A glutamine at the end of a helix, just ahead of a proline-bearing loop, marks this site on an ABM domain-containing protein from Actinomycetota. The binder is an antibody Fv. All structures and binding outcomes here are computational estimates, and none has been measured.

Target: MHAVVARSTINDFERGRQYLREKGIPSISQAPGFVAAQWVRLDEKTGTSMLTFESEEAANAAAEMLRTNPPAGDAVTINSIEVGEVVERV

Starting Fv: VH: QVHLVQSGSELKKPGASVKVSCKASGYNYTLYNVKWVRQAPGQGLEWMGWINDFLNKTAYAQGFTGRFVFSLDTSVDTAFLEISSLKTEDTGIYYCATRVVDVDKLEEGGSPYIDVWGRGTLVTVSS VL: QSVLTQPPSASGTPGQSVNISCSGSSSDFGRYVVYWYQQLPGTAPKLLIYREKPADSGVPDRFSGSKSDTSASLAISGLRSEDEADYYCATLDLKTLLQLFGGGTKLTVL

Predicted structure:
């Protein structure tokens, strides 16, 4: 099990949240091997997310798409995308 | 609620082509992934594969890598299955399926994910 | 190709419990995600079990799953006549991201 970890700048929280509900969640949750996701607001302008997948292959496919087609709109800017092994979860 | 509405039954001769449609109907939802399943008369289910517009990928199961083409038009939330050079053994019911998130149910402790299937499209190939 | 083997039929009486097995070859059964589908006569399949648990709140608690390294089982307790259906196990191949169905089990409730 592997996760895609992203760090982002939140330029417009309300439009970013609307994008997430209307396009972000529907698209990523329909990716093969998707398990779960959390989008976290660390402060007014800073966000992070963890997208968990059944395998490294599934996580890498999603990460590649996010790197080459970052979410549309100027509401959120993705600063980094990393893939790592999920060591423990509950 | 989201429903998958499939096109009607088809009667075709061997060598013809058919295009089955699968439209997501419901309030303000985008169809990003569609799985296709075949069921021959009196037989079990076969995964044909899937198309995913987010990943920009299409995957075909073994046995479906030639004459079968999936496409997806997210602007009208409609997926298509095209079968060329039809054979009599292509006779069967073709289902489309997807998994959607009900964002209005995200408040619950249960899964917000809903598995949605079309009713199936009967394709009959006979000479 | 992987093959998922299910018994072709199963039966029970109302109120009893039944288990439907699903096994794969050890060389191809490296998948960790197991699905169970119910297909009522003349209808589309319905996802019943995902990762050993009911897929959503509409699935009765009397349906449950279990899994080992090479096999899975669907358990139905408190059988009812409406449970008479075909049941399919399915797995996700974690490398190819393609799914595979078992051959199906016809459950008869006597």
């Amino acid at each position: 099990m592997h996760a895609v970890v992203a760090r982002s700048t939140i330029n417009d929280f309300e439009r970013g949240r609307q994008y997430l509900r209307e396009k972000g969640i529907p698209s990523i949750s329909q990716a093969p091997g998707f398990v779960a996701a959390q989008w976290v607001r660390l402060d007014e302008k800073t966000g992070t997310s963890m997208l968990t997948f059944e395998s490294e292959e599934a996580a890498n496919a999603a990460a590649e798409m996010l790197r080459t087609n970052p979410p549309a709109g100027d509401a959120v800017t993705i600063n980094s995308i990393e893939v790592g092994e999920v060591v423990e979860r509950v | 609620q989201v429903h998958l509405v499939q096109s009607g039954s088809e009667l075709k001769k061997p060598g013809a082509s058919v295009k089955v449609s699968c439209k997501a109907s419901g309030y303000n939802y985008t169809l990003y992934n569609v799985k296709w399943v075949r069921q021959a008369p009196g037989q079990g289910l076969e995964w044909m594969g899937w198309i995913n517009d987010f990943l920009n990928k299409t995957a075909y199961a073994q046995g479906f890598t030639g004459r079968f083409v999936f496409s997806l038009d997210t602007s009208v939330d409609t997926a298509f299955l095209e079968i060329s050079s039809l054979k009599t053994e292509d006779t069967g019911i073709y289902y489309c399926a997807t998994r959607v998130v009900d964002v209005d149910k995200l408040e619950e402790g249960g899964s917000p994910y809903i598995d949605v299937w079309g009713r199936g499209t009967l394709v009959t190939v006979s000479s | 190709q992987s093959v998922l083997t299910q018994p072709p039929s199963a039966s029970g009486t109302p109120g009893q419990s039944v288990n439907i097995s699903c096994s794969g070859s050890s060389s191809d059964f490296g998948r960790y995600v197991v699905y169970w589908y119910q297909q009522l006569p003349g209808t589309a399949p319905k996802l019943l079990i995902y990762r050993e648990k009911p897929a959503d709140s509409g699935v009765p608690d009397r349906f449950s799953g279990s899994k080992s390294d090479t096999s899975a089982s669907l358990a139905i307790s408190g059988l009812r006549s409406e449970d008479e259906a075909d049941y399919y196990c399915a797995t996700l191949d974690l490398k190819t991201l393609l799914q595979l169905f078992g051959g199906g089990t016809k459950l008869t409730v006597l």

Numbering is sequential along each chain. Binder residues are labelled VH or VL, and unlabelled ones belong to the target. Each variant is compared with the parent sequence, the best design so far.

If we make VL Y50I, VL R51L and VL K95R, do we lose predicted affinity?

Result: Yes, it falls. In the parent, VL R51 in CDR-L2 forms a salt bridge with E54, framework VL Y50 grazes E54, and VL K95 brushes E57. The variant has no reliable pose. Leucine cannot pair with a carboxylate, a plausible cost, though the swaps are not separated.

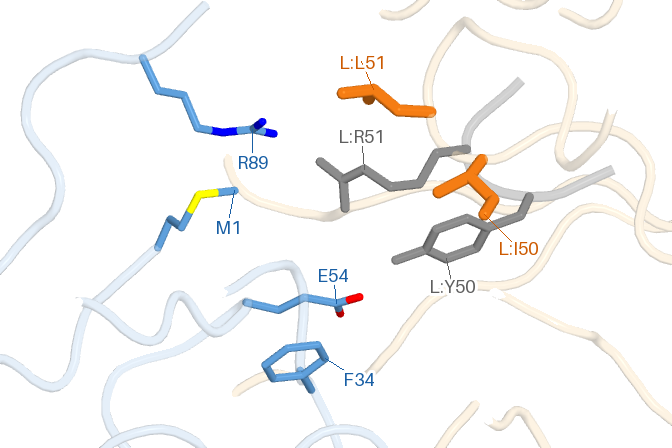
VL R51L and VL Y50I near E54, with old side chains gray, new ones orange and target residues blue. The close-ups each come from a single predicted structure, whose polar contacts are dashed; the text goes by what most predictions agree on, which may be fewer bonds.

What's the binding verdict on VH V103I?

Result: Unfavorable, with weaker predicted binding. This CDR-H3 valine rests against R21 and hydrogen-bonds to it through the backbone. Isoleucine adds only a methylene, yet the pose becomes uncertain, and the contacts do not explain why.

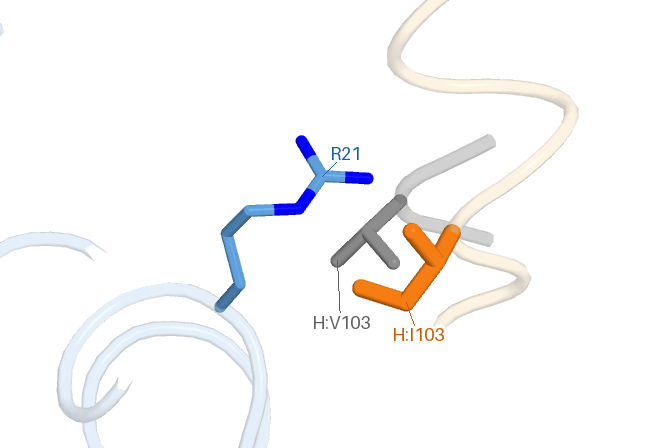
VH V103I beside R21.

Suppose VH W50M, VH K57W and VL K95D were present. Would the Fv be a poorer binder?

Result: Yes, a poorer one is predicted, with no dependable pose. VH W50 in CDR-H2 lies against P32, while VH K57 skims A61. Losing the aromatic face against proline may hurt, as may bringing VL D95 near acidic E57.

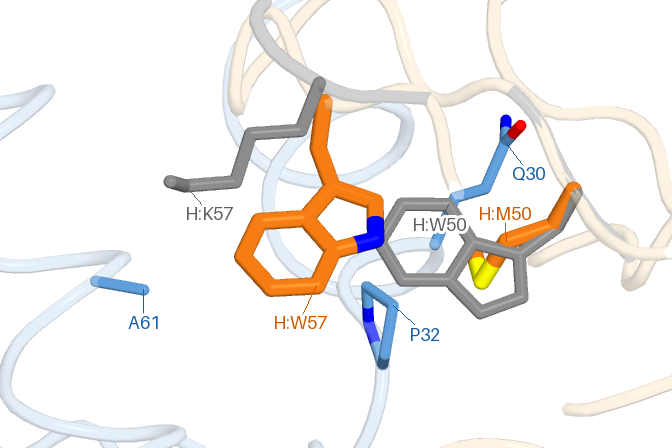
VH K57W and VH W50M near Q30, P32 and A61, overlaid on the parent's pose.

Does VH D104E weaken binding?

Result: Yes, in the prediction it does. VH D104 in CDR-H3 forms a salt bridge with R21. Glutamate keeps the charge but gives no settled pose, suggesting that reach matters too.

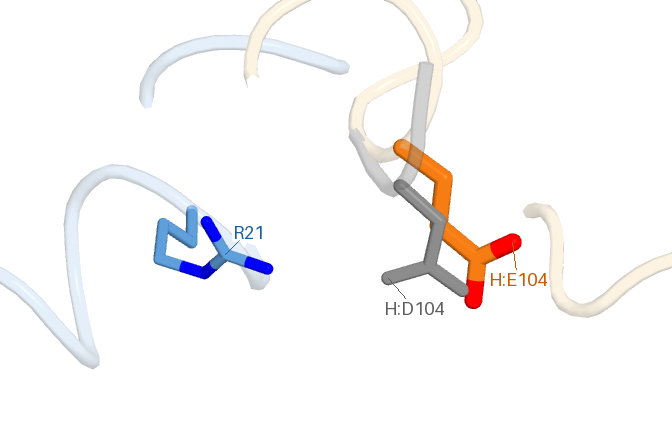
VH D104E beside R21.

Is binding preserved with VH N28T, VH Y32N and VH L55V?

Result: No, predicted binding is reduced and the placement is unclear. VH N28 has no steady contact, but VH Y32 in CDR-H1 covers P26, S27 and Q30, and VH L55 in CDR-H2 meets P32, A61 and M65. Shrinking both probably sacrifices packing.

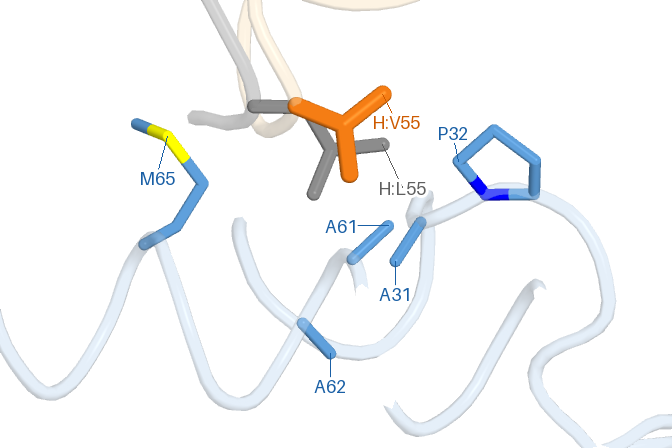
VH L55V among P32, A61 and M65.

If we make VH L55F, do we lose affinity?

Result: Yes, computed affinity falls, and no convincing pose emerges. Phenylalanine is nonpolar like leucine, but its rigid ring may fit poorly among P32, A61 and M65.

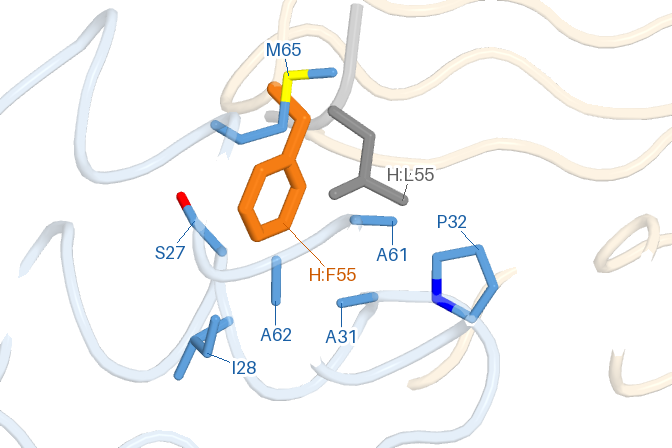
VH L55F among P32, A61, A62 and M65.

What's the verdict on VH R99F, VH Y113S and VL L97M?

Result: Unfavorable, with weaker modelled binding and an unresolved pose. In CDR-H3, VH R99 grazes Q30 and F34, and VH Y113 leans on F34. VL L97 in CDR-L3 meets P32 and A58. Serine gives up aromatic packing, though any of these swaps could be responsible.

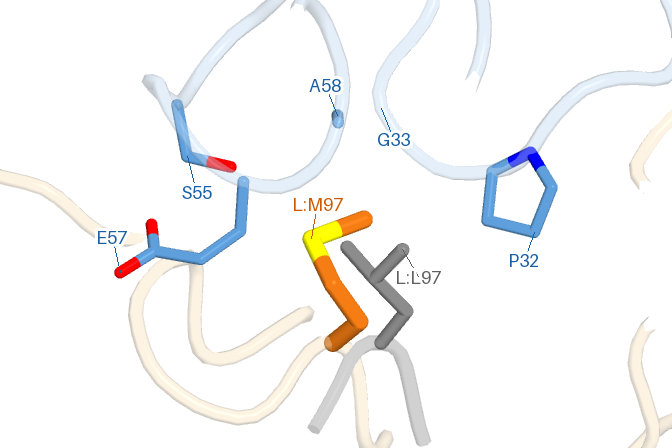
VL L97M near P32 and A58.

Suppose VH L31I were present. Would the Fv be a poorer binder?

Result: No, a better one is predicted, and this becomes the parent sequence. Either side chain only brushes Q30, while VL L94 gains packing on S55. Branching nearer the backbone might steady CDR-H1, but the local contacts offer no explanation.

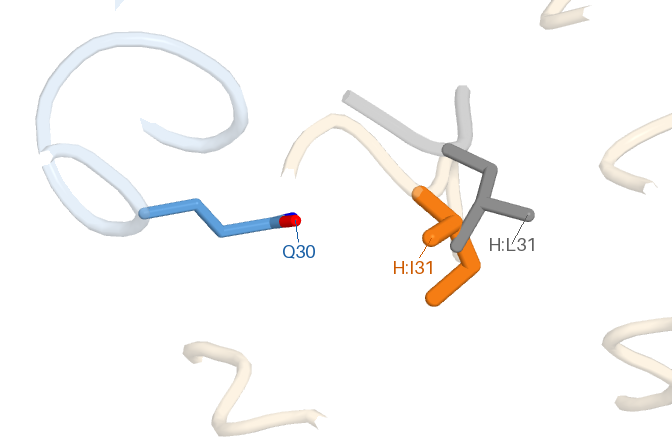
VH L31I beside Q30.

Do VH F54P, VH K57Y and VL L97I weaken binding?

Result: Yes, by prediction, and the pose is left in doubt. VH F54 in CDR-H2 spans a largely nonpolar patch including I28, A62, M65 and L66. Proline would cover less and constrain the loop. The other swaps, by A61 and by P32 and A58, may contribute.

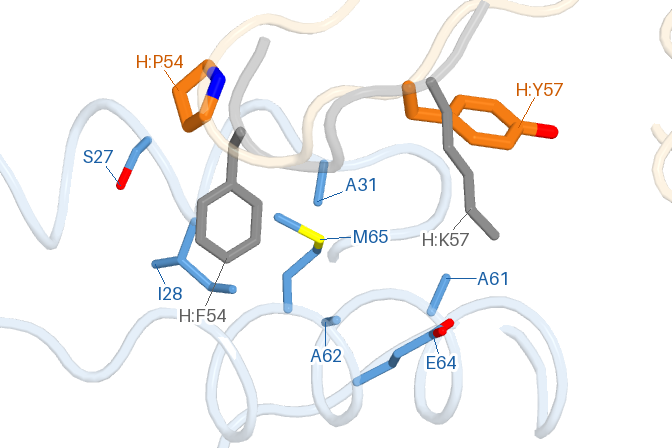
VH F54P and VH K57Y near I28, A61 and M65, overlaid on the parent's pose.

Is binding preserved in the VH K57L variant?

Result: No, it is expected to drop. Lysine in this CDR-H2 position skims A61, whereas leucine makes no lasting contact. Lysine's length, or its charge near E64, may be useful.

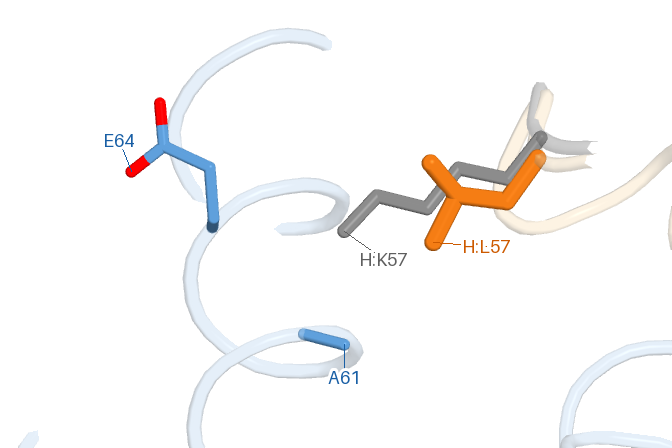
VH K57L near A61 and E64.

If we make VH I31L, VL D28N and VL K53E, do we lose affinity?

Result: Yes, predicted affinity falls, without a trustworthy pose. Neither VL position has a steady target contact in the parent. Undoing the helpful isoleucine beside Q30 may account for some of the loss.

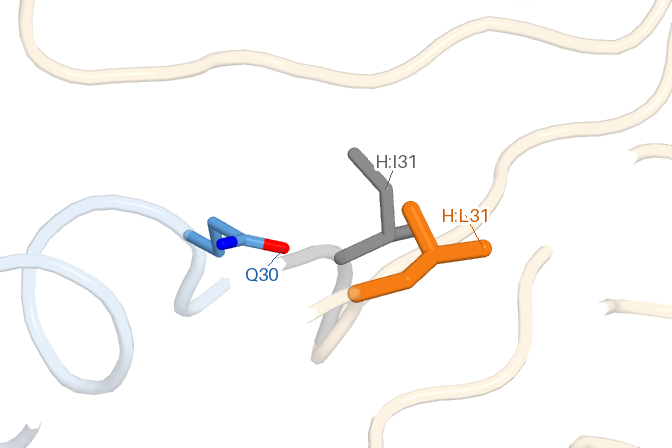
VH I31L next to Q30.

What's the binding verdict on VH V103M?

Result: Indifferent, with no real predicted change, so the parent stays. Valine now rests on I25, whereas methionine lies against R21, and VH V101 loses touch with S29. Contacts seem to be traded without net gain.

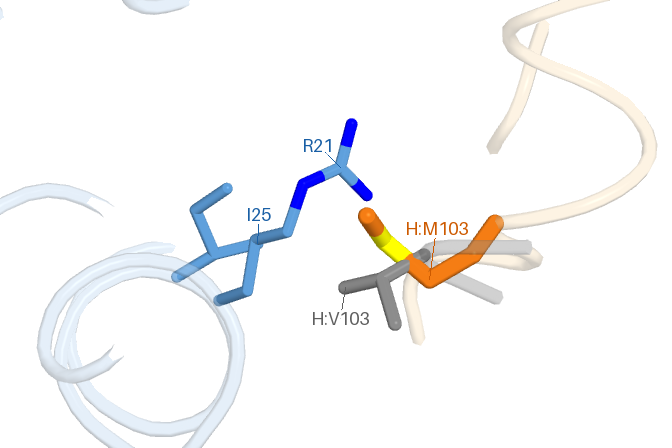
VH V103M near R21 and I25.

Suppose VH L55D were present. Would the Fv be a poorer binder?

Result: Yes, a far poorer one is predicted, with no credible pose. A carboxylate among P32, A61 and M65 would shed water without finding a partner charge. Alongside the phenylalanine result, this suggests a need for both leucine's shape and its nonpolar character.

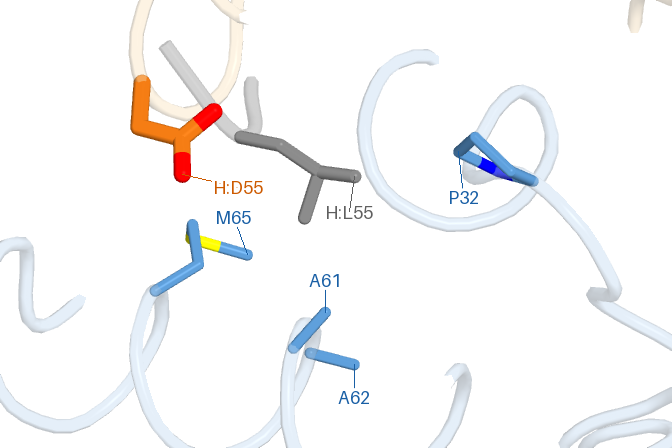
VH L55D among P32, A61 and M65.

Do VH Y32P, VH K57E and VH R99I weaken binding?

Result: Yes, sharply in the model, and the Fv cannot be placed reliably. Proline removes the ring covering P26, S27 and Q30 and may disturb the backbone hydrogen bond to Q30. The other swaps remove positive charges beside A61 and Q30, so the cause is unresolved.

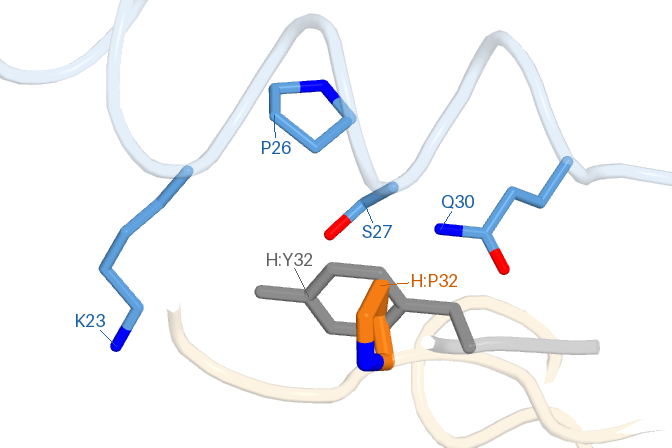
VH Y32P near P26, S27 and Q30.

Is binding preserved in the VL L94V variant?

Result: Preserved and improved, by prediction, making this the parent sequence. In CDR-L3, valine keeps leucine's packing on E54 and S55 and its backbone hydrogen bond to S55. Elsewhere, VH E107 gains a salt bridge with R21 and VH L55 reaches A31, while VH V101 leaves S29 and VH Y113 loses a hydrogen bond to the V35 backbone. The smaller side chain may let the Fv settle differently.

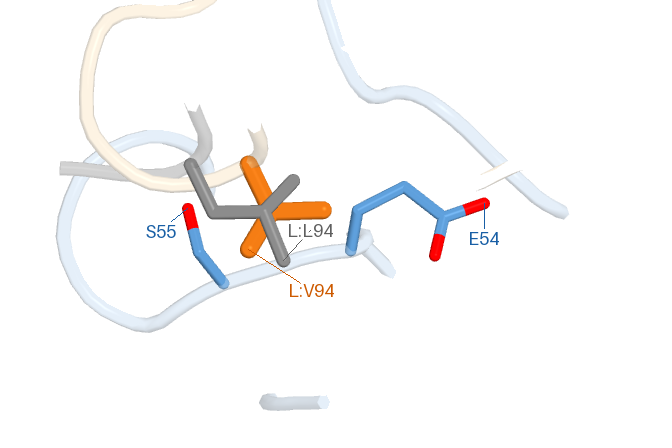
VL L94V beside E54 and S55.

If we make VH V100L, VH V103I and VL D28K, do we lose affinity?

Result: No, predicted affinity rises greatly, and all three enter the parent sequence. In CDR-H3, VH L100 presses on Q30, which valine only grazed. VH I103 keeps the backbone hydrogen bond to R21 and adds packing on R21, I25 and P26. VL K28, like the aspartate, makes no steady contact.

VH Y29 also gains E22 and P26, and VH V101 regains S29, although VH F54 loses A31, A62 and L66. Fuller coverage of the helix plausibly outweighs that loss. Since VH V103I alone fared worse earlier, its effect seems to depend on context.

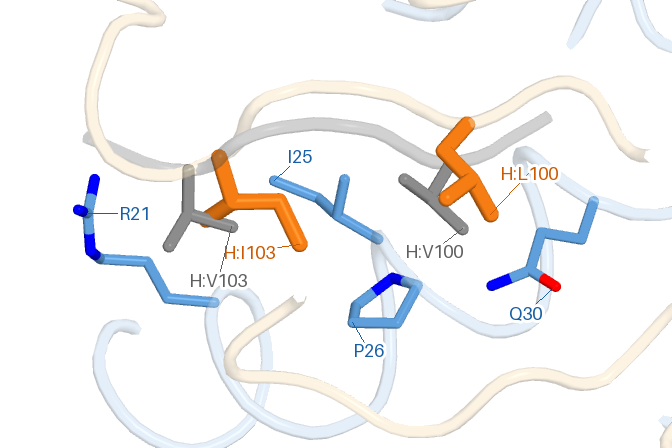
VH V103I and VH V100L along R21, I25, P26 and Q30.

What's the binding verdict on VH L100V?

Result: Unfavorable, with weaker predicted binding, so leucine stays. Valine also sits against Q30 here, but may fill the space less well. This isolates a benefit from leucine without showing that it explains the whole preceding gain.

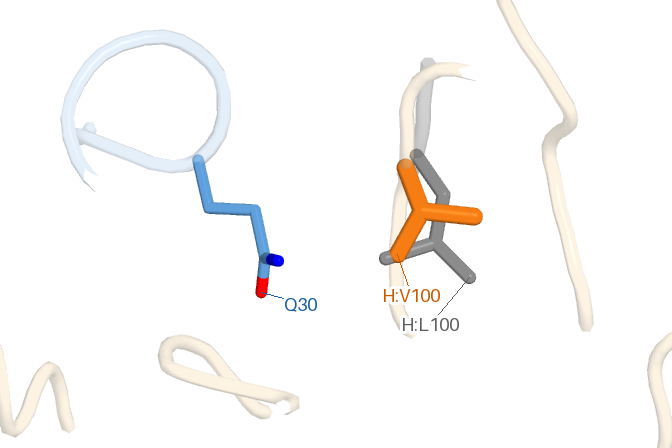
VH L100V beside Q30.

The best design carries VH L31I, VH V100L, VH V103I, VL D28K and VL L94V. It has a confidently modelled interface and is predicted to bind far better than the starting Fv.

Final Fv: VH: QVHLVQSGSELKKPGASVKVSCKASGYNYTIYNVKWVRQAPGQGLEWMGWINDFLNKTAYAQGFTGRFVFSLDTSVDTAFLEISSLKTEDTGIYYCATRLVDIDKLEEGGSPYIDVWGRGTLVTVSS VL: QSVLTQPPSASGTPGQSVNISCSGSSSKFGRYVVYWYQQLPGTAPKLLIYREKPADSGVPDRFSGSKSDTSASLAISGLRSEDEADYYCATLDVKTLLQLFGGGTKLTVL

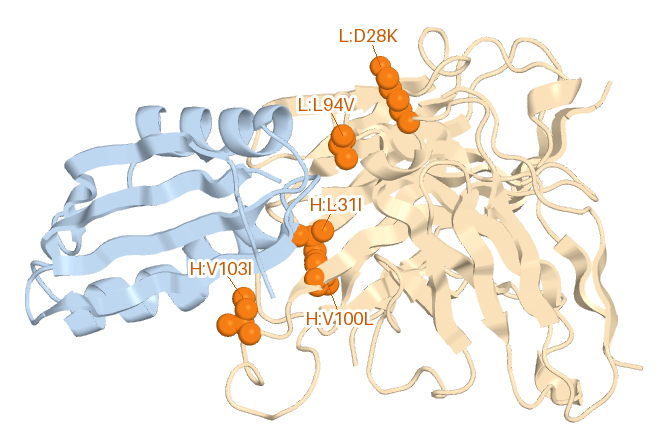
The final complex, with the target pale blue, the binder pale orange and side chains that differ from the start as orange spheres.

For this target, the predictions favor close packing along the helix from R21 to Q30, supplied by VH Y32, VH L100 and, in this setting, VH I103. VH Y32, VH N33 and VH N52 anchor Q30 with hydrogen bonds involving backbone atoms. At the margins, isoleucine is preferred at VH 31, lysine at VH 57 and valine at VL 94.

The surface around P32, F34 and M65 suits leucine at VH 55 and the aromatic VH W50, VH F54 and VH Y113, although those rings were only replaced alongside other swaps. The charged edges pair VH D104 with R21 and VL R51 with E54. The predictions argue against a charge or a phenyl ring at VH 55, a longer acid at VH 104, and combinations that strip away the aromatic contacts or the salt bridge to E54.